Scientist: What sort of surface does the binder cover on this nucleotidyltransferase?

Colleague: A mostly helical one with adjoining loops, where nonpolar and aromatic side chains lie among charged ones.

Scientist: The target sequence is: MLYMKAKKDPKIFLEHILESINEIEKNILGMSEVEFSQIIMVQDAVARRLEIIGEAVRNIPESFRKKYPKVPWKKIAGLRDVLIHEYFGVDMELVWKIANKDIPKLKNQVANILEEFEK

The starting design, an 80-residue minibinder, is: MSDLTRAEKRERLRRFKERMARRKDRFLEEHGLGSDDKPGIAYDYLLYRLDFAIDDPDADVDAVVAQAEQLAEQYEAEAQ

Backbone model:
């Protein structure tokens, strides 16, 4: 019973989200959109990290998510459905947009939530 | 006739996915890389996406195999 409750602990999933965000930032640090478009390994690694973030959000209880309504939980949870086209097609322009526009905002939001657990 | 049954396509792609997973593990080991390094993450995403082809009765097995092998080659070249 207790280990099942810990499996649904929002802190664990928020930490995984932050870790994935930090890895995305490292992967694209100093990179232009043109450079990103030319390196398939980086595109796929970043897309995978976004998928991992989406999965982590789906494991955070709805009751917890309601406490932070400014976080776009539903959009994040649905990233898998919008990133992949065909078997191996990745919407690179969308991936780049999310990584550069949305991820820095999400980082701040997740970091602030995690700081509350330390209190 | 080059047409395969749905079951034959699924099994051939499933075996291919297993080979690709071993290719990933061998590459990471030979280069001192972990599963959380960029090539490992990219390879895992390739393997994850192969499941969509395995579940698609209309998949062109030869094209899927060729595309996946090309991606693996690109990851390996870019990682070096």
């Amino acid at each position: 019973m207790l280990y099942m409750k810990a499996k649904k602990d929002p802190k664990i999933f928020l930490e995984h989200i932050l870790e994935s965000i930090n890895e995305i930032e490292k992967n694209i640090l100093g990179m232009s959109e043109v450079e990103f478009s030319q390196i398939i390994m980086v595109q796929d690694a970043v897309a995978r990290r976004l998928e991992i973030i989406g999965e982590a959000v789906r494991n955070i209880p709805e009751s917890f998510r309601k406490k932070y309504p400014k976080v776009p939980w539903k959009k994040i949870a649905g990233l898998r459905d919008v990133l992949i086209h065909e078997y191996f097609g990745v919407d690179m322009e969308l991936v780049w947009k999310i990584a550069n526009k949305d991820i820095p905002k999400l980082k701040n939001q997740v970091a602030n939530i995690l700081e509350e657990f330390e209190k | 006739m080059s047409d395969l049954t749905r079951a034959e396509k699924r099994e051939r792609l499933r075996r291919f996915k297993e080979r690709m997973a071993r290719r990933k593990d061998r590459f990471l080991e030979e280069h001192g890389l972990g599963s959380d390094d960029k090539p490992g993450i990219a390879y895992d995403y390739l393997l994850y996406r192969l499941d969509f082809a395995i579940d698609d009765p209309d998949a062109d097995v030869d094209a899927v195999v060729a595309q996946a092998e090309q991606l693996a080659e690109q990851y390996e070249a870019e990682a070096q």

Colleague: All the structures and outcomes here are computed, and none is measured. The binder's second helix lies across the target's D44, R48 and I84, while its third reaches from M41 to Y87 and F88. Each trial makes substitutions in the binder and is compared with the incumbent, the best design so far.

Scientist: The first trial pairs L71->D with E78->Q. L71 rests on the target's F88, and E78 lies against I39, I40 and M41, hydrogen bonding to the backbone of the last two. What happens?

Colleague: The score is about level, so the starting design stays. Q78 keeps those hydrogen bonds and adds one to the target's Q38 backbone, suggesting that an amide can stand in for the acid. D71 leaves F88 for the target's I40 and sits near the like charge of its D44. Gains and losses may cancel.

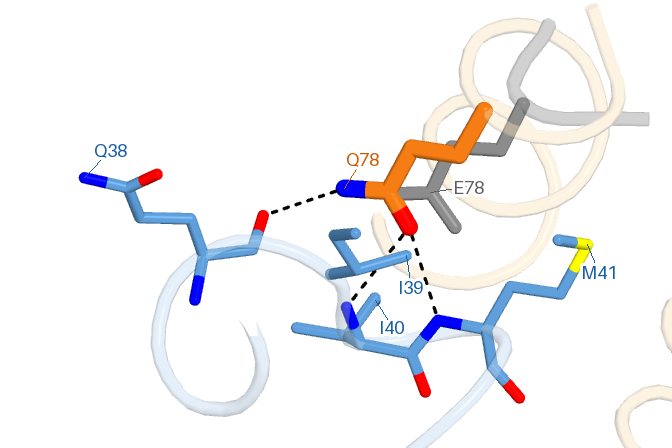
E78->Q beside the target's Q38, I39, I40 and M41, with the old side chain gray, the new one orange and target residues blue. Only one of the repeated predictions is pictured each time, with dashes for its possible hydrogen bonds; the text goes by what most predictions agree on, which may be fewer bonds.

Scientist: What about Y48->R? That tyrosine only grazes the target's R48, E51 and R80.

Colleague: It is expected to enhance affinity and becomes the incumbent. The arginine forms a salt bridge with the target's E51, though it also approaches the positive R48 and R80. The gain could come from the bridge or from replacing a poorly fitting ring.

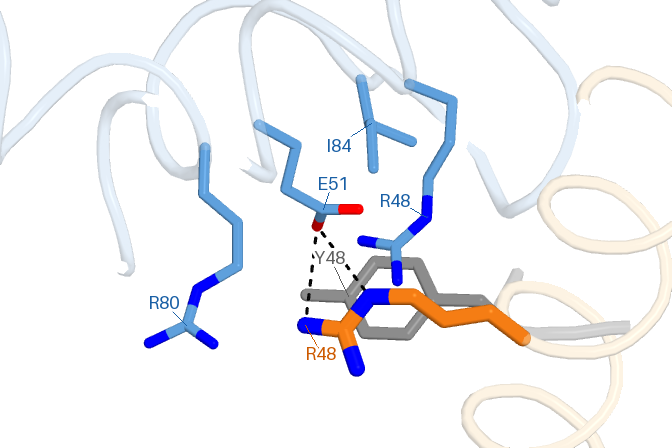
Y48->R with the target's R48, E51, R80 and I84.

Scientist: Next is Q67->M, where the glutamine packs against the target's F88.

Colleague: The variant is inferior by the score and is dropped. Methionine still touches F88, so the contacts don't explain the loss.

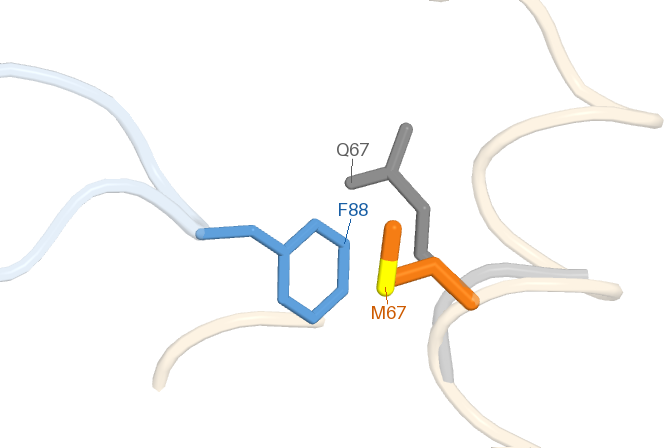
Q67->M next to the target's F88.

Scientist: Suppose L50->K comes with A79->L. L50 touches the target's F88, and A79 its M41.

Colleague: Together they are predicted to impair binding severely. K50 hydrogen bonds to the target's Y87 backbone, but it no longer packs on F88, and neither do the binder's R49 and L71. L79 hardly reaches M41. A charge may disturb the nonpolar cluster around F88, though this trial cannot separate the substitutions.

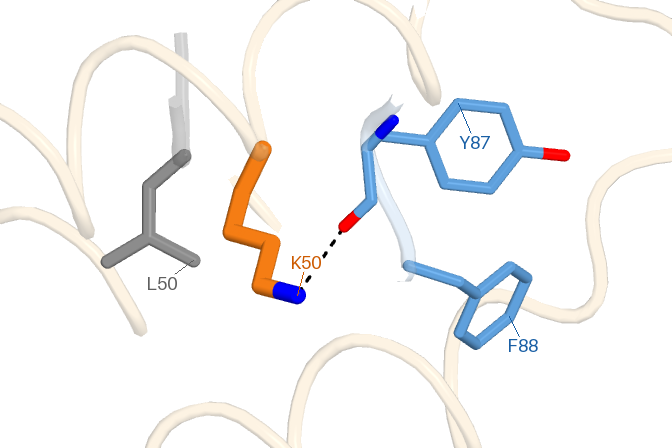
L50->K near the target's Y87 and F88.

Scientist: And Y45->E with R48->Q? Y45 lies against the target's D44, A47, R48 and I84, while the binder's R48 makes the bridge to E51.

Colleague: That pair is computed to be highly unfavorable, and no reliable bound structure emerges. Glutamate would replace a broad ring with a negative charge near the target's D44, and glutamine cannot form a salt bridge. Either could contribute.

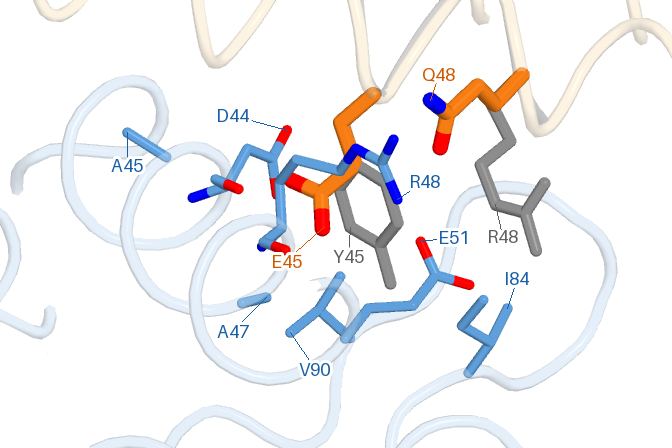
Y45->E and R48->Q, laid onto the earlier design's pose, with the target's D44, A45, A47, R48, E51, I84 and V90.

Scientist: How do I41->T and Y45->F fare? I41 touches the target's A45, R48 and R49, and Y45 still covers the patch from D44 to I84.

Colleague: They are predicted to improve binding, and both are carried forward. F45 keeps the tyrosine's contacts and adds the target's V90. T41 stays on A45 and R48, and the binder's D36 gains a salt bridge with the target's R49. Shedding the hydroxyl may suit a largely nonpolar pocket, but the credit belongs to the pair.

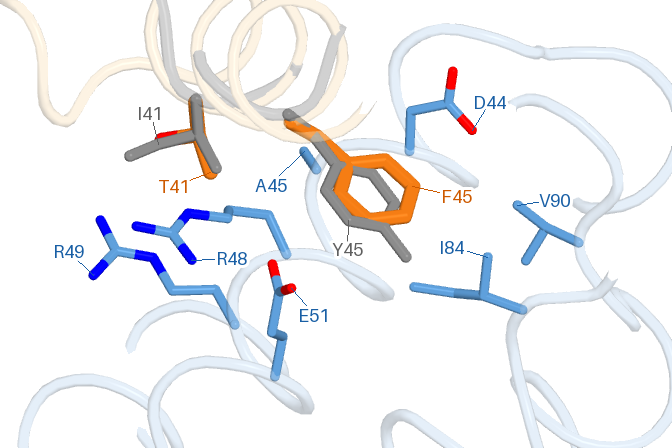
Y45->F and I41->T among the target's D44, A45, R48, R49, E51, I84 and V90.

Scientist: Now take E78->K and A79->G. E78 hydrogen bonds to the target's backbone at I40 and M41, and A79 touches M41.

Colleague: A large loss of affinity is expected, and the binder's placement becomes uncertain. Unlike glutamate or glutamine, lysine cannot accept hydrogen bonds from backbone NH groups, which may be the trouble. Glycine could also loosen the end of the helix.

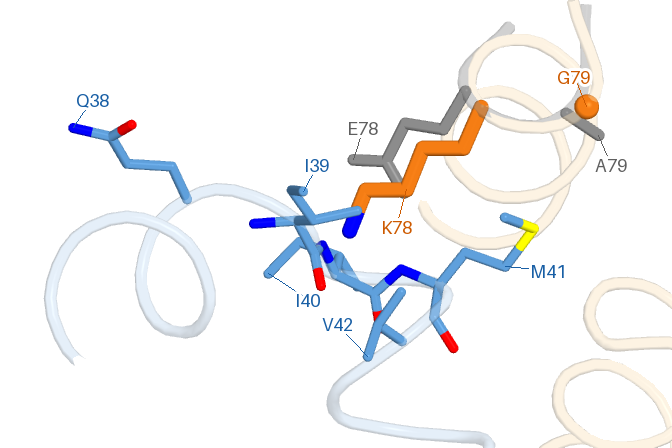
E78->K and A79->G, laid onto the earlier design's pose, by the target's Q38, I39, I40, M41 and V42.

Scientist: Another trial combines D36->Y and R49->L. D36 pairs with the target's R49 and lies near its E19. The binder's own R49 bridges to the target's D44 and packs on Y87 and F88.

Colleague: By the score this is far inferior, with no dependable pose. Both salt bridges become impossible at once, a plausible cause that leaves their separate worth unknown.

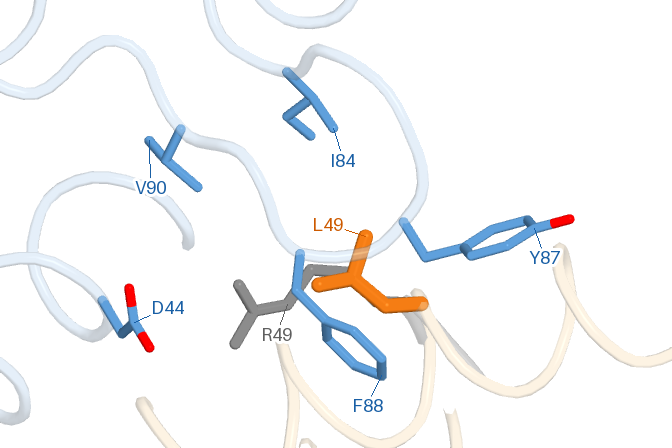
R49->L, laid onto the earlier design's pose, with the target's D44, I84, Y87, F88 and V90.

Scientist: What of P39->A with R48->L? P39 touches the target's M41. The binder's R48 pairs with E51, close to the target's R48 and R80.

Colleague: This variant is superior by the score and takes over as incumbent. L48 packs on the target's E51, while A39 scarcely touches M41. The binder's T41 now reaches the target's R49, and L50 packs on F88. So the bridge to E51 appears dispensable. Relief of repulsion between arginines may help, as may alanine's preference for helices, but neither substitution is tested alone.

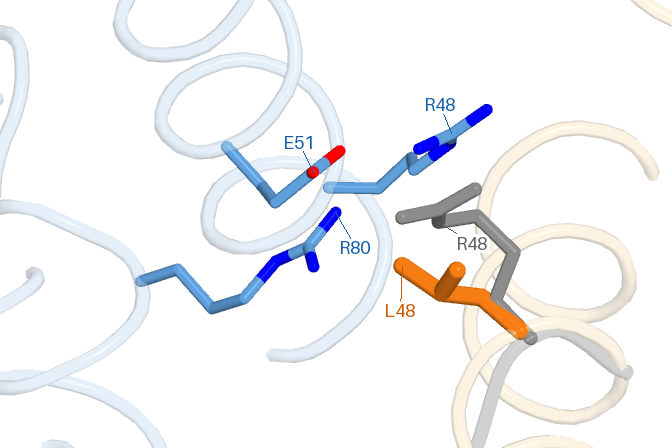
R48->L facing the target's R48, E51 and R80.

Scientist: Consider Q67->R, at the glutamine that touches the target's F88.

Colleague: Predicted binding is essentially unchanged, and the incumbent stands. Arginine also packs on F88, while the binder's L50 loses that contact and its R49 loses a hydrogen bond to the F88 backbone. Position 67 may prefer a polar tip, which would fit methionine's poorer result.

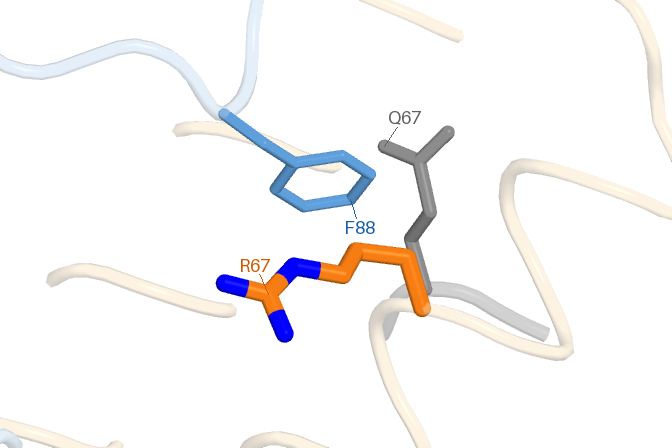
Q67->R against the target's F88.

Scientist: Then F45->R with L48->Y? F45 contacts the target's D44, A47, R48, I84 and V90, and L48 its E51.

Colleague: Affinity is expected to fall sharply, and the complex cannot be modelled with confidence. Tyrosine at 48 is compatible with a pose in the starting design, so suspicion falls mainly on R45, which would put a charge into a largely nonpolar pocket beside the target's R48.

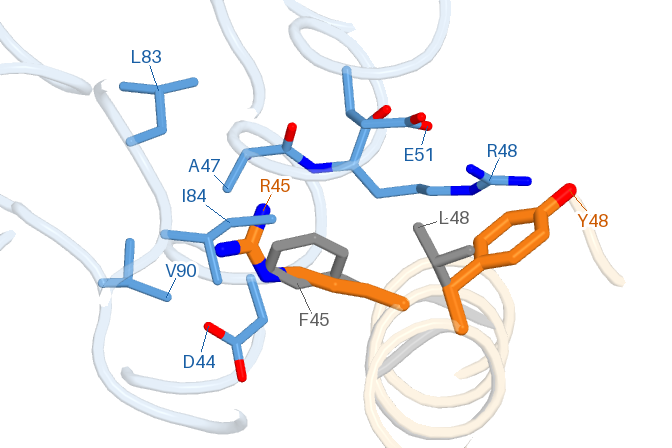
F45->R and L48->Y, laid onto the earlier design's pose, with the target's D44, A47, R48, E51, L83, I84 and V90.

Scientist: What comes of E78->R and A79->E? The old residues meet the target's I39 to M41 stretch, E78 through hydrogen bonds to its backbone.

Colleague: The computed effect is strongly unfavorable, with no trustworthy pose. Arginine, like lysine, offers no side-chain acceptor at 78. That fits the earlier reading, although position 79 changes both times.

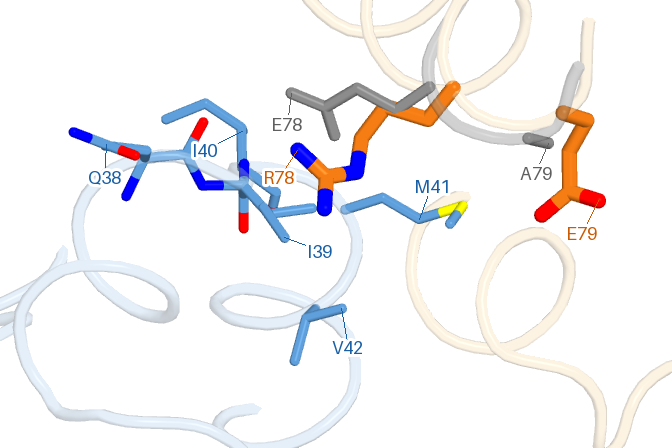
E78->R and A79->E, laid onto the earlier design's pose, by the target's Q38, I39, I40, M41 and V42.

Scientist: How about F45->M alone, in the pocket lined by the target's D44, A47, R48, I84 and V90?

Colleague: It is predicted to impair binding greatly. Methionine keeps the other contacts but misses V90. Tyrosine lacks that contact too, so the likelier lesson is that the pocket prefers a flat, rigid ring to a flexible nonpolar chain.

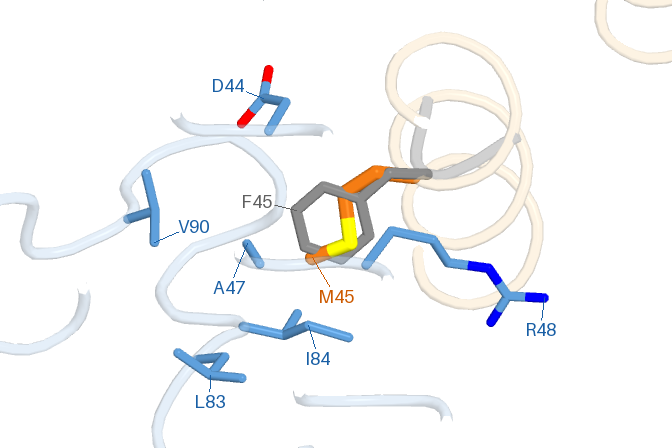
F45->M amid the target's D44, A47, R48, L83, I84 and V90.

Scientist: And A79->R by itself, where alanine touches the target's M41?

Colleague: The score hardly moves, so alanine stays. Arginine also packs on M41, and this end of the helix seems to have room for it. That points toward positions 50 and 78 in the earlier pairs involving 79, without proving it.

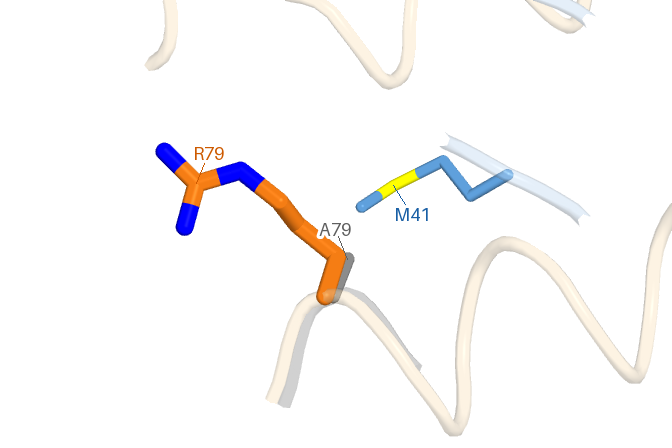
A79->R beside the target's M41.

Scientist: Next, A42->M. This alanine sits against the target's M41 and D44.

Colleague: That is expected to reduce affinity drastically, and no convincing pose remains. The chains probably approach so closely here that a longer side chain holds them apart.

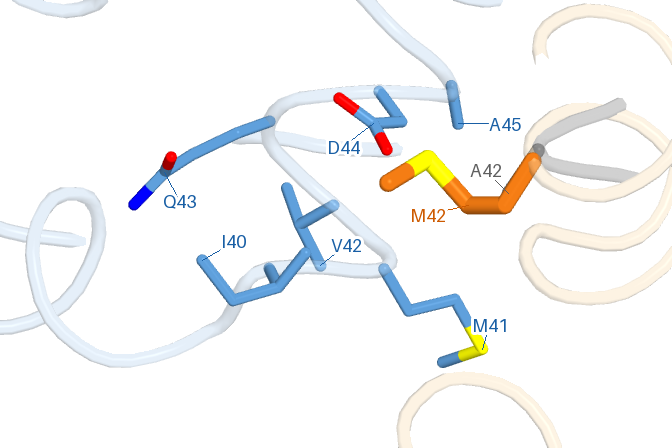
A42->M, laid onto the earlier design's pose, with the target's I40, M41, V42, Q43, D44 and A45.

Scientist: What if A42->V accompanies Y75->F? A42 touches the target's M41 and D44, while Y75 packs on I40, M41 and D44 and hydrogen bonds to D44.

Colleague: The pair is far inferior by the score, and its pose is unresolved. Branched valine may already be too bulky at 42, and phenylalanine lacks the hydroxyl that bonds to D44. Their shares can't be told apart.

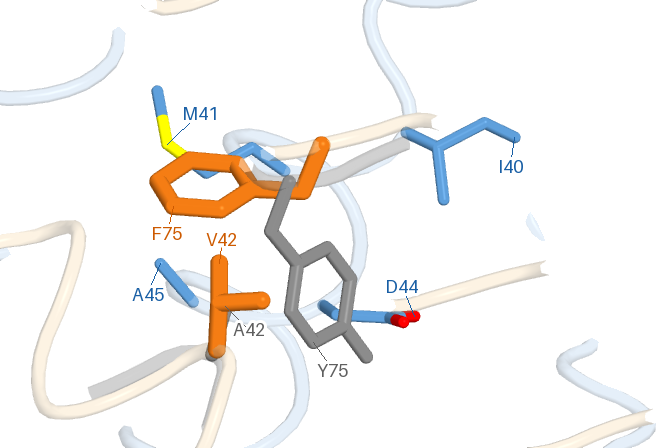
A42->V and Y75->F, laid onto the earlier design's pose, near the target's I40, M41, D44 and A45.

Scientist: Take A39->E, where the alanine just brushes the target's M41.

Colleague: The computed effect is about neutral, and it isn't adopted. E39 packs on M41, and the binder's K38 shifts from the target's N27 to V42, while L46 and L50 lose touch with F88. Position 39 seems a tolerant edge of the interface.

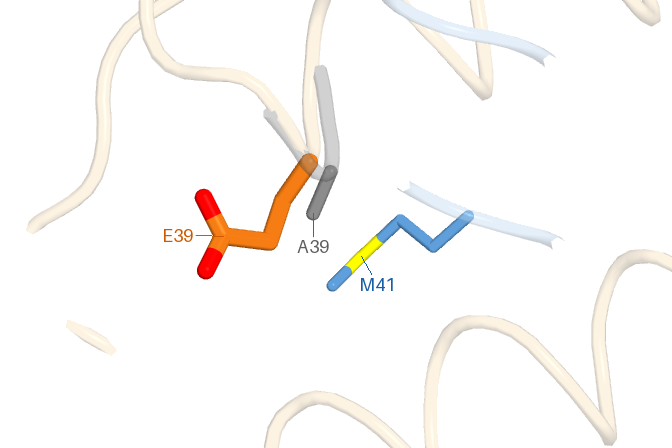
A39->E next to the target's M41.

Scientist: And D36->N? The aspartate bridges to the target's R49 but lies near its negative E19.

Colleague: No real change in affinity is expected, and the incumbent holds. Asparagine hydrogen bonds to the target's R49 through both side chain and backbone, and removes the like charge near E19, perhaps an even trade. This suggests that the earlier D36->Y and R49->L loss stems from tyrosine's bulk or from losing the binder's arginine.

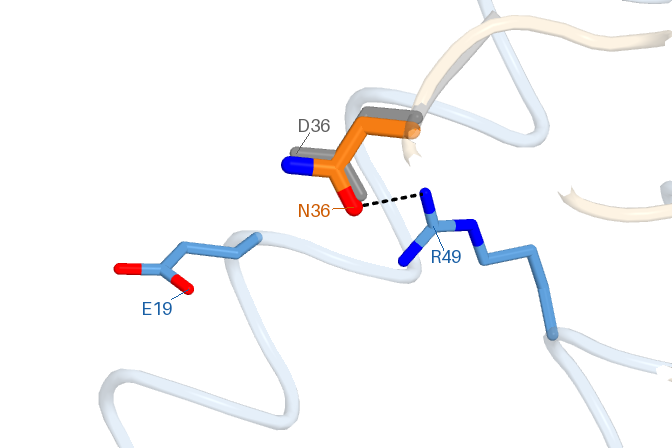
D36->N with the target's E19 and R49.

Scientist: What about A42->R with F45->Y? A42 lies against the target's M41 and D44, and F45 fills the pocket by I84 and V90.

Colleague: Predicted binding is badly impaired, with no credible pose. Tyrosine at 45 supports a pose in earlier designs, so crowding by R42 is the likelier cause, consistent with methionine and valine there.

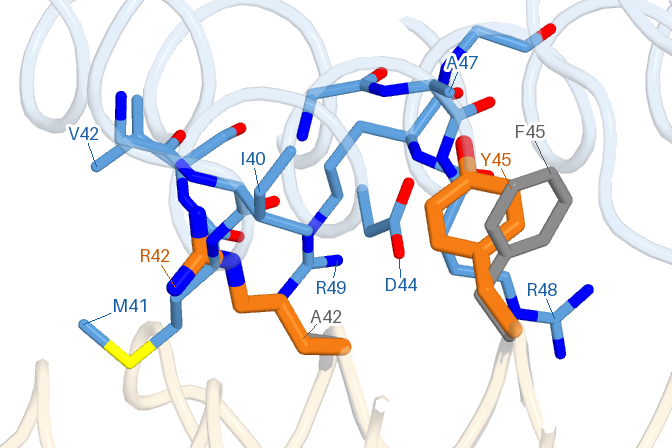
F45->Y and A42->R, laid onto the earlier design's pose, with target residues including M41, D44, A47 and R48.

Scientist: Which design comes out best overall?

Colleague: The one carrying P39->A, I41->T, Y45->F and Y48->L, the last by way of arginine. It is far superior to the start by the score, and its interface is predicted with confidence. Its sequence is: MSDLTRAEKRERLRRFKERMARRKDRFLEEHGLGSDDKAGTAYDFLLLRLDFAIDDPDADVDAVVAQAEQLAEQYEAEAQ

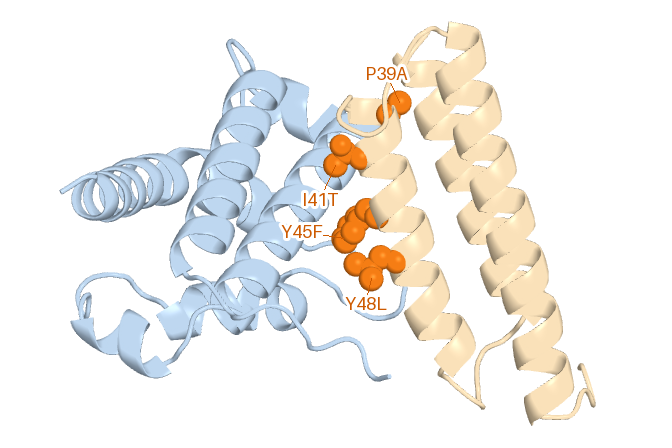
The whole final complex, with the target pale blue, the binder pale orange and side chains that differ from the start as orange spheres.

Scientist: So what does this target want from a binder?

Colleague: The predictions favor an aromatic ring at binder position 45, phenylalanine in the best design, reaching the target's I84 and V90. They favor a small alanine at 42, against M41 and D44. Both have support from single substitutions.

Evidence from paired substitutions favors keeping the binder's R49 and Y75 to engage the target's D44, a hydrogen-bond acceptor at 78 for the backbone at I40 and M41, and leucine at 50 among the side chains around F88. The best design also has threonine at 41 and leucine at 48, facing the target's arginine-rich patch.

Aspartate or asparagine suits 36, glutamine or arginine suits 67, and 39 and 79 allow some variety. The predictions argue against bulk at 42, a charged or flexible chain at 45, methionine at 67 and, less certainly, a positive charge at 50 or 78.